# Exploring a nanobody interface with a Bacteroidota nucleotidyltransferase domain

The surface this nanobody covers combines helices rich in aromatic side chains with strands and loops bearing several acidic ones. It belongs to a polymerase beta nucleotidyltransferase domain-containing protein from Bacteroidota.

Target sequence: MELLEANIEAIINLCQKHKVAKLYAFGSALNSGFNEESDVDFLVEFERHDISDFASNYFELQFALEDLLEREVDLIEYDAIRNPYFRDEVDETKELIYG

Starting nanobody: QVQLVESGGGLVQAGGSLRLSCAASGRIYRIKEMGWYRQAPGKQRELVAAIVLKTFIFYGDFVKGRFTISRGNAKNTVYLQMNSLSVEDTAVYYCAALLIVKDEDGNPPRPGELYWGQGTQVTVSS

Structure prediction before any mutation:
């Protein structure tokens, strides 16, 4: 929560650079259990038609977010979620960050 | 080559217990999800248990507290402790993992791909 707010301008700039349509946070980043050792989980939707090399774009964004936030970042595409219980968890807890 | 290897299946009496294990091997960059699905004859494959992003644990509704998924001390290993088994638990149990695989051919890794084990038979007799 505070970590994301403190870095919001940089996160917005990265989303624009990497053709993100929507970015959400979910999981531990949104609750009181969050600490300096916690991973940050993002759900992402890309403007795919604007991206020529999707895999490079995806990992460059993930690595840039890890550098910015100084911790591991998991960048999850909604359409790649296969586990219906996890999808329900994400749908119920996600909070919009960009888009 | 990524491989998921299951073990621990077999025949057990109703009320009994089994412990399944699954180890993932190969050029793995990151494990996003690892767990267990099952399929009985004539039924759809269904989630038994999964650990997602290291911290999210999910169980199928039919589990009702009887099974426990855990990570092993060994890297890339999960266990499924199955207690209070009944004949309705008879099925082939598949290890499944959503993995990011390392690519040494100069291509960037692909965002998560789903891998399955060969399955292990669990048979519960009355």

All structures and binding outcomes here are model predictions, and experiments might show something different. Numbering is sequential along each chain, without an antibody scheme. Each round mutates the incumbent, the best nanobody so far.

## Round 1: F56Y + L114D

In the binder's CDR2 loop, F56 rests against target F26, G27, F86 and E89, while L114 in CDR3 grazes target R82. What happens when both become more polar?

Prediction: The modelled interface improves, and both mutations are kept. Y56 gives up target F86 but hydrogen bonds to D41 and the S28 backbone. Binder D114 has no stable partner. The new hydroxyl may explain the gain, though neither mutation is tested alone.

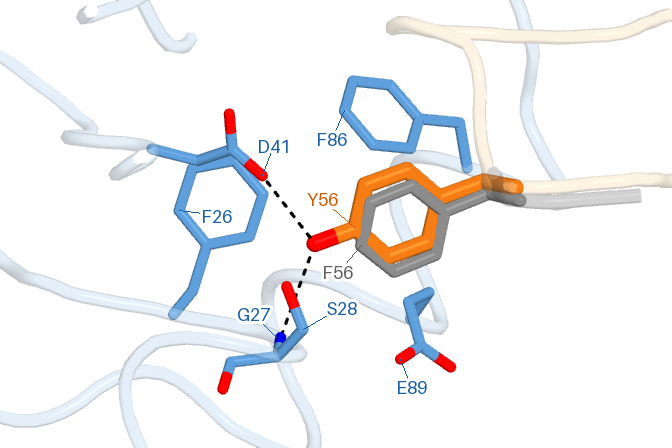
F56Y beside target F26, S28, D41 and F86, with the old side chain gray, the new one orange and target residues blue. Dashes in these pictures mark polar contacts in a single prediction; the description keeps to bonds found in a majority of the models.

## Round 2: F58V

F58 in CDR2 lies against target Y85, F86 and E89. How does the smaller valine compare?

Prediction: Valine is expected to hurt, so F58 stays. V58 still reaches both target rings but loses E89, and binder L53 loses target F86. Valine probably fills too little of this space.

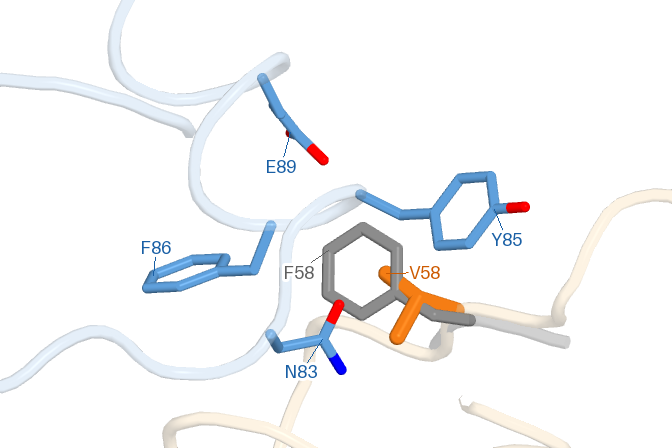
F58V with target Y85, F86 and E89.

## Round 3: R30V

R30 in CDR1 forms salt bridges with target E66, E72 and D74 and hydrogen bonds to the V73 backbone. What does valine do here?

Prediction: The calculation disfavors it, and R30 remains. V30 makes no lasting contact, and binder K54 loses its salt bridge to target D39. This acidic patch appears to need a long, positive partner.

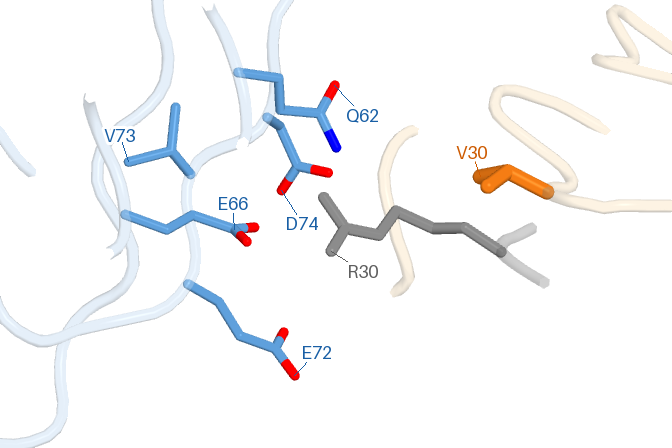
R30V with target E66, E72, V73 and D74.

## Round 4: Y29V

Next door in CDR1, Y29 leans on target F63. What follows from trading its ring for valine?

Prediction: The modelled interface deteriorates, so the incumbent stands. V29 has no steady hold on the target, probably because it is too short to reach F63.

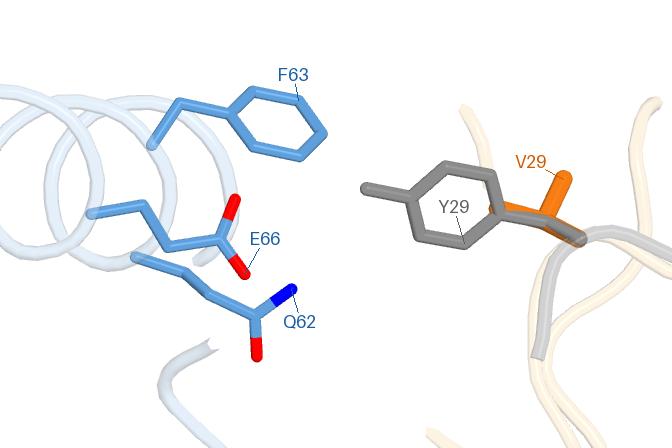
Y29V near target Q62, F63 and E66.

## Round 5: K32V + Y56M + P109L

K32 in CDR1 touches target I76 and hydrogen bonds to Y58 and the L75 backbone. Binder Y56 bonds to target S28 and D41, and P109 in CDR3 meets target F59. How do three hydrophobic replacements fare?

Prediction: The trio is strongly favored by the calculation and becomes the incumbent. The hydrogen bonds disappear, V32 keeps target I76, M56 grazes target F26 and F86, and L109 brushes target A55 and F59. Binder P108 gains target F59. These contacts do not readily explain so large a gain, and no single mutation can take the credit.

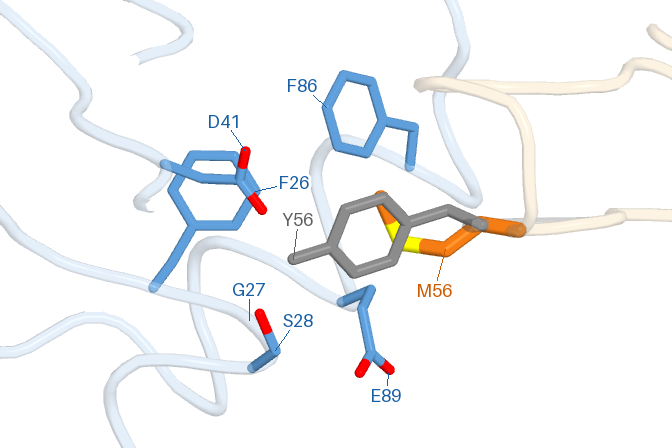
Y56M with target F26, S28, D41 and F86.

## Round 6: F58W

Binder F58 still contacts target Y85, F86 and E89. What does a larger ring change?

Prediction: Tryptophan is predicted to be very damaging and is dropped. W58 keeps the same partners, while binder D61 switches from packing against target Y85 to hydrogen bonding with it. The contacts leave the penalty unexplained, though the bulkier ring may fit poorly.

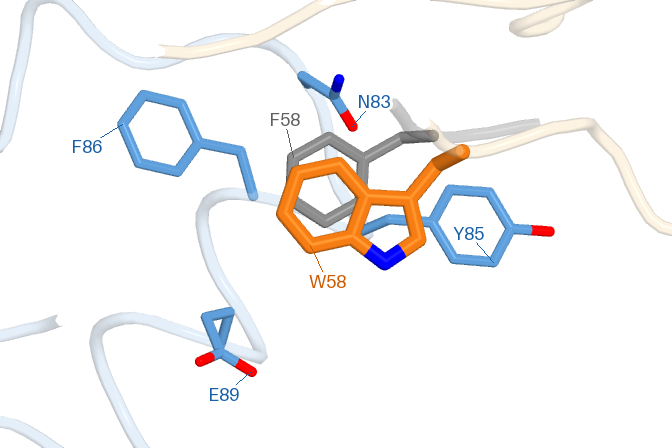
F58W beside target Y85, F86 and E89.

## Round 7: R30G + L98W + L109F

Binder R30 engages target V73 and D74. In CDR3, L98 skims target A80, and L109 skims target A55 and F59. What if the arginine goes and both leucines become aromatic?

Prediction: This combination is expected to hurt and is set aside. W98 settles against target I76, A80 and I81, but F109 remains peripheral and G30 has no stable contact. Losing arginine plausibly outweighs the added packing.

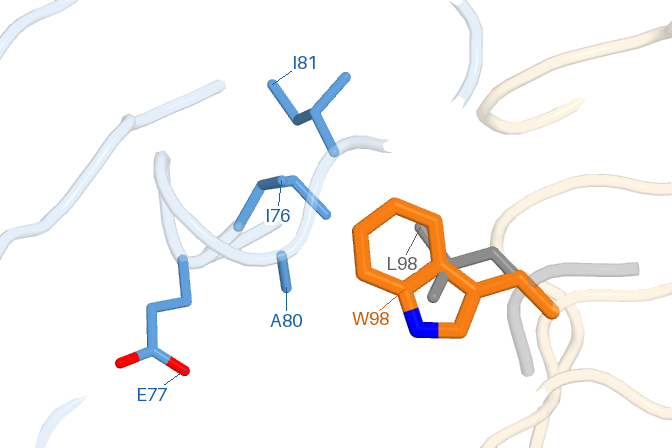
L98W with target I76, A80 and I81.

## Round 8: L53R + M56V + F58V

In CDR2, L53 sits against target F26, D74 and I76, M56 grazes target F26 and F86, and F58 covers target Y85, F86 and E89. What comes of changing all three?

Prediction: The calculation strongly disfavors the variant, leaving the incumbent in place. The nanobody cannot be positioned reliably, so its contacts are unknown. Adding charge while trimming hydrophobic side chains may undermine CDR2 packing.

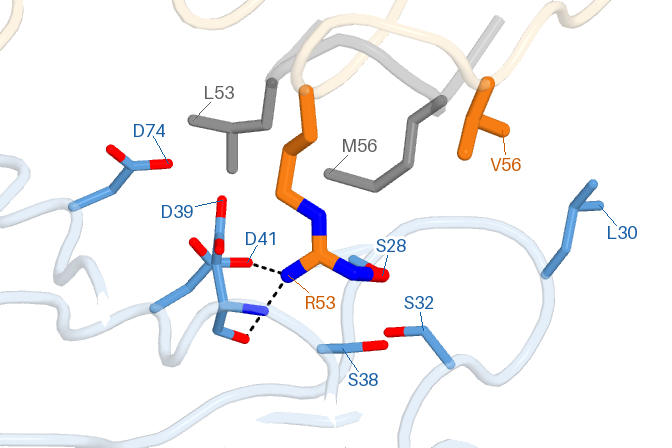
L53R + M56V with target S28, D39, D41 and D74.

## Round 9: V32S + L53K + R110Y

Binder V32 and L53 both touch target I76, with L53 also meeting target F26 and D74. R110 in CDR3 brushes target A55 and F59. How do serine, lysine and tyrosine compare?

Prediction: The modelled interface deteriorates sharply, and none is kept. K53 forms salt bridges with target D41 and D74 but leaves F26 and I76. Binder S32 and Y110 make only glancing contacts. The salt bridges may be poor compensation for hydrophobic packing, although L53K is not isolated.

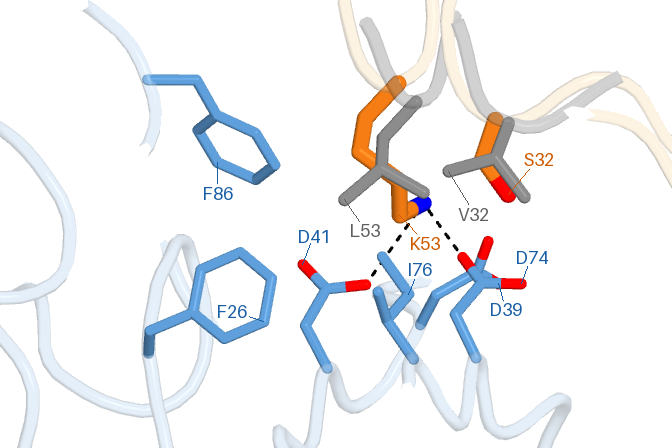
L53K + V32S with target F26, D41, D74 and I76.

## Round 10: F58W + P108V + L109M

Binder F58 lies on target Y85, F86 and E89. In CDR3, P108 rests on target F59 and F63, and L109 grazes target A55 and F59. How does tryptophan fare alongside two loop mutations?

Prediction: The set is expected to hurt badly and is discarded. W58 retains its partners, V108 adds target Y58, and M109 only brushes that residue. Binder L53 loses target I76, and binder I100 loses target F59. Given round 6, F58W is the likeliest cause.

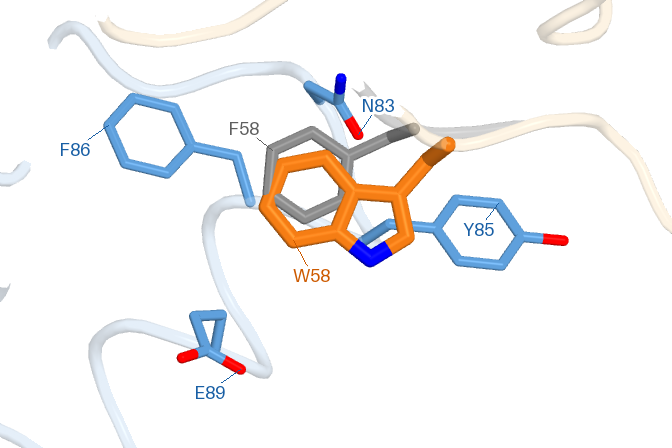
F58W near target N83, Y85, F86 and E89.

## Round 11: L109I

Binder L109 makes only light contact with target A55 and F59. Does moving its branch point matter?

Prediction: Isoleucine is predicted to be tolerated, with essentially no change, so L109 stays. I109 makes the same faint contacts, as might be expected at the rim of an interface.

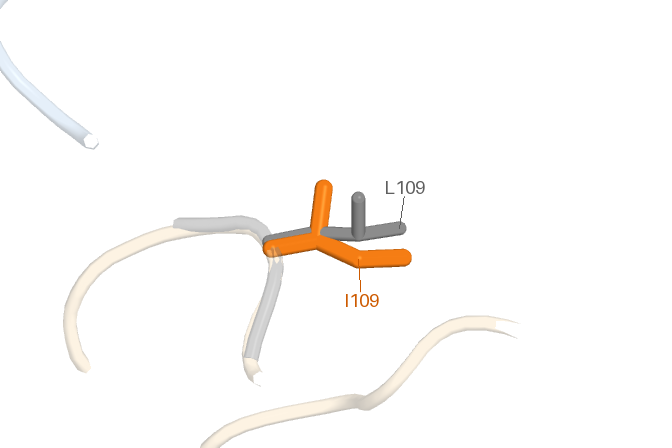
L109I, with no target residue close enough to be drawn.

## Round 12: L98Q

L98 in CDR3 just reaches target A80. What does a polar amide do there?

Prediction: Glutamine is predicted to be advantageous and joins the incumbent. Q98 hydrogen bonds to the target A80 backbone. Elsewhere, binder M56 settles onto target F86 and binder V32 loosens from target I76. Turning a marginal contact into a directional bond probably supplies the benefit.

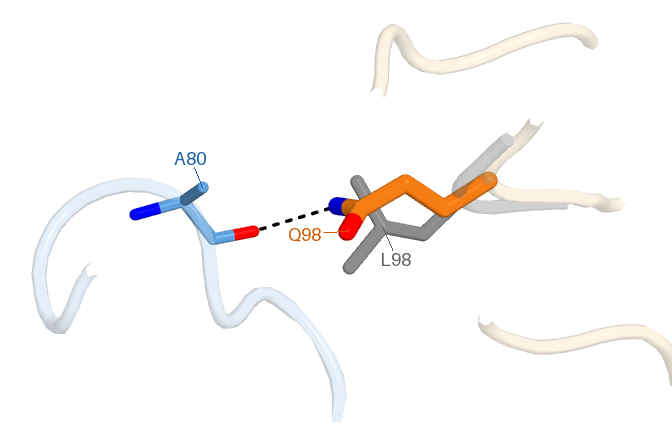
L98Q beside target A80.

## Round 13: R30L + F58M + P111W

Binder R30 engages target E66, V73 and D74, and binder F58 meets target Y85, F86 and E89. P111 in CDR3 nestles against target F54, A55 and Y58. What happens with one mutation in each CDR?

Prediction: The variant is heavily disfavored by the calculation, and the incumbent holds. W111 hydrogen bonds to target Y58 and reaches I76, E77 and A80, but leaves F54 and A55. L30 has no steady partner, and M58 loses target E89. Disturbing several anchors together likely explains the large drop.

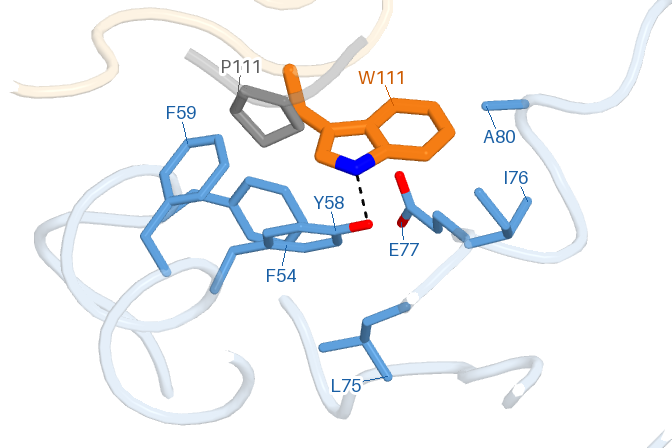
P111W with target F54, Y58, I76, E77 and A80.

## Round 14: R30G + A97D + L109M

Binder R30 bridges target E66 and D74. In CDR3, A97 grazes target R82, and L109 grazes target A55 and F59. What is the effect of glycine, aspartate and methionine?

Prediction: The modelled interface deteriorates, so nothing carries forward. Neither G30 nor D97 holds a target contact, and M109 stays marginal. The lost arginine is the probable cause, with no salt bridge from D97 to target R82 to offset it.

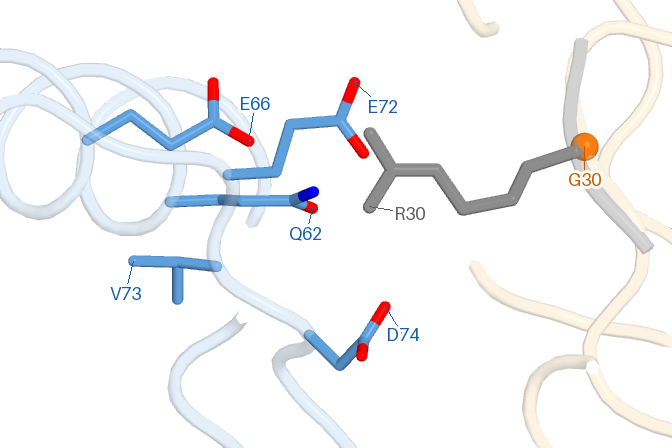
R30G near target E66, E72, V73 and D74.

## Round 15: R30N + A50H

Binder R30 pairs with target E66 and D74 and the V73 backbone, while A50 in CDR2 skims target N83. How do two polar replacements compare?

Prediction: The pair is predicted to be damaging and is not kept. N30 finds no stable partner, and H50 still only skims target N83. Polarity alone seems unable to replace arginine's reach and charge.

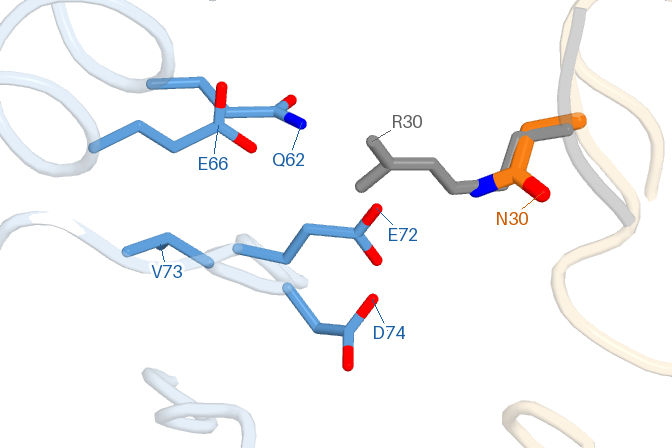
R30N beside target E66, E72, V73 and D74.

## Round 16: V32T + P108T + R110K

Binder V32 lightly touches target I76, binder P108 lies on target F59 and F63, and binder R110 brushes target A55 and F59. What do two threonines and a lysine change?

Prediction: They are expected to hurt, and the incumbent is unchanged. T32 still grazes target I76, but T108 and K110 have no lasting contacts. Losing proline's packing on the two rings, and perhaps its loop rigidity, may be responsible.

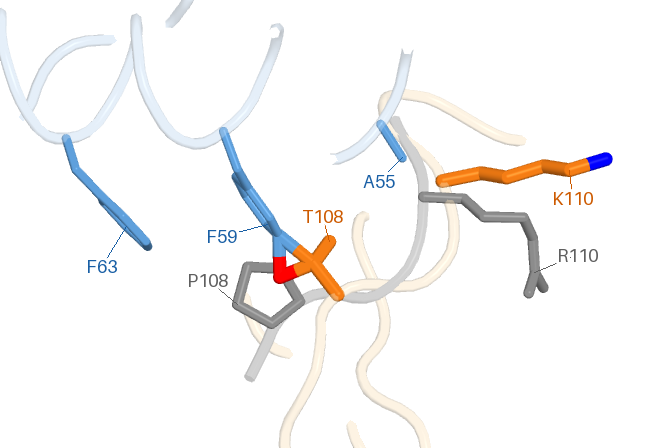
P108T + R110K with target A55, F59 and F63.

## The best design: K32V + F56M + L98Q + P109L + L114D

The incumbent from round 12 ranks highest. The calculation favors it greatly over the start, and its interface is predicted with confidence.

Final sequence: QVQLVESGGGLVQAGGSLRLSCAASGRIYRIVEMGWYRQAPGKQRELVAAIVLKTMIFYGDFVKGRFTISRGNAKNTVYLQMNSLSVEDTAVYYCAAQLIVKDEDGNPLRPGEDYWGQGTQVTVSS

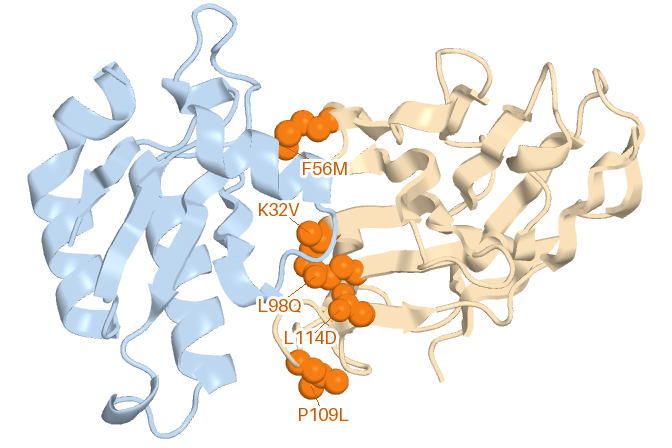
The final complex, with the target pale blue, the binder pale orange and side chains that differ from the start as orange spheres.

## What this target wants from a binder

The predictions most clearly favor arginine at binder position 30, facing target E66 and D74, and phenylalanine at 58, against target Y85, F86 and E89. Every variant replacing either fares worse. Single mutations also support glutamine at 98, bonding to the target A80 backbone, and tyrosine over valine at 29, although Y29 is not among the final model's main contacts.

Combined mutations suggest keeping leucine at binder position 53, against target F26 and I76, and prolines at 108 and 111, along the target's aromatic stretch from F54 to F63. Binder V32, M56 and L109 are favored as a group, with isoleucine tolerated at 109. The final model also pairs binder K54 with target D39 and E72, binder E33 with target N83, and binder D114 with target R82, though none is tested alone.

The predictions argue against removing R30, shrinking or enlarging F58 and, more tentatively, placing a positive charge at 53. New contacts elsewhere do not rescue any variant that makes those changes.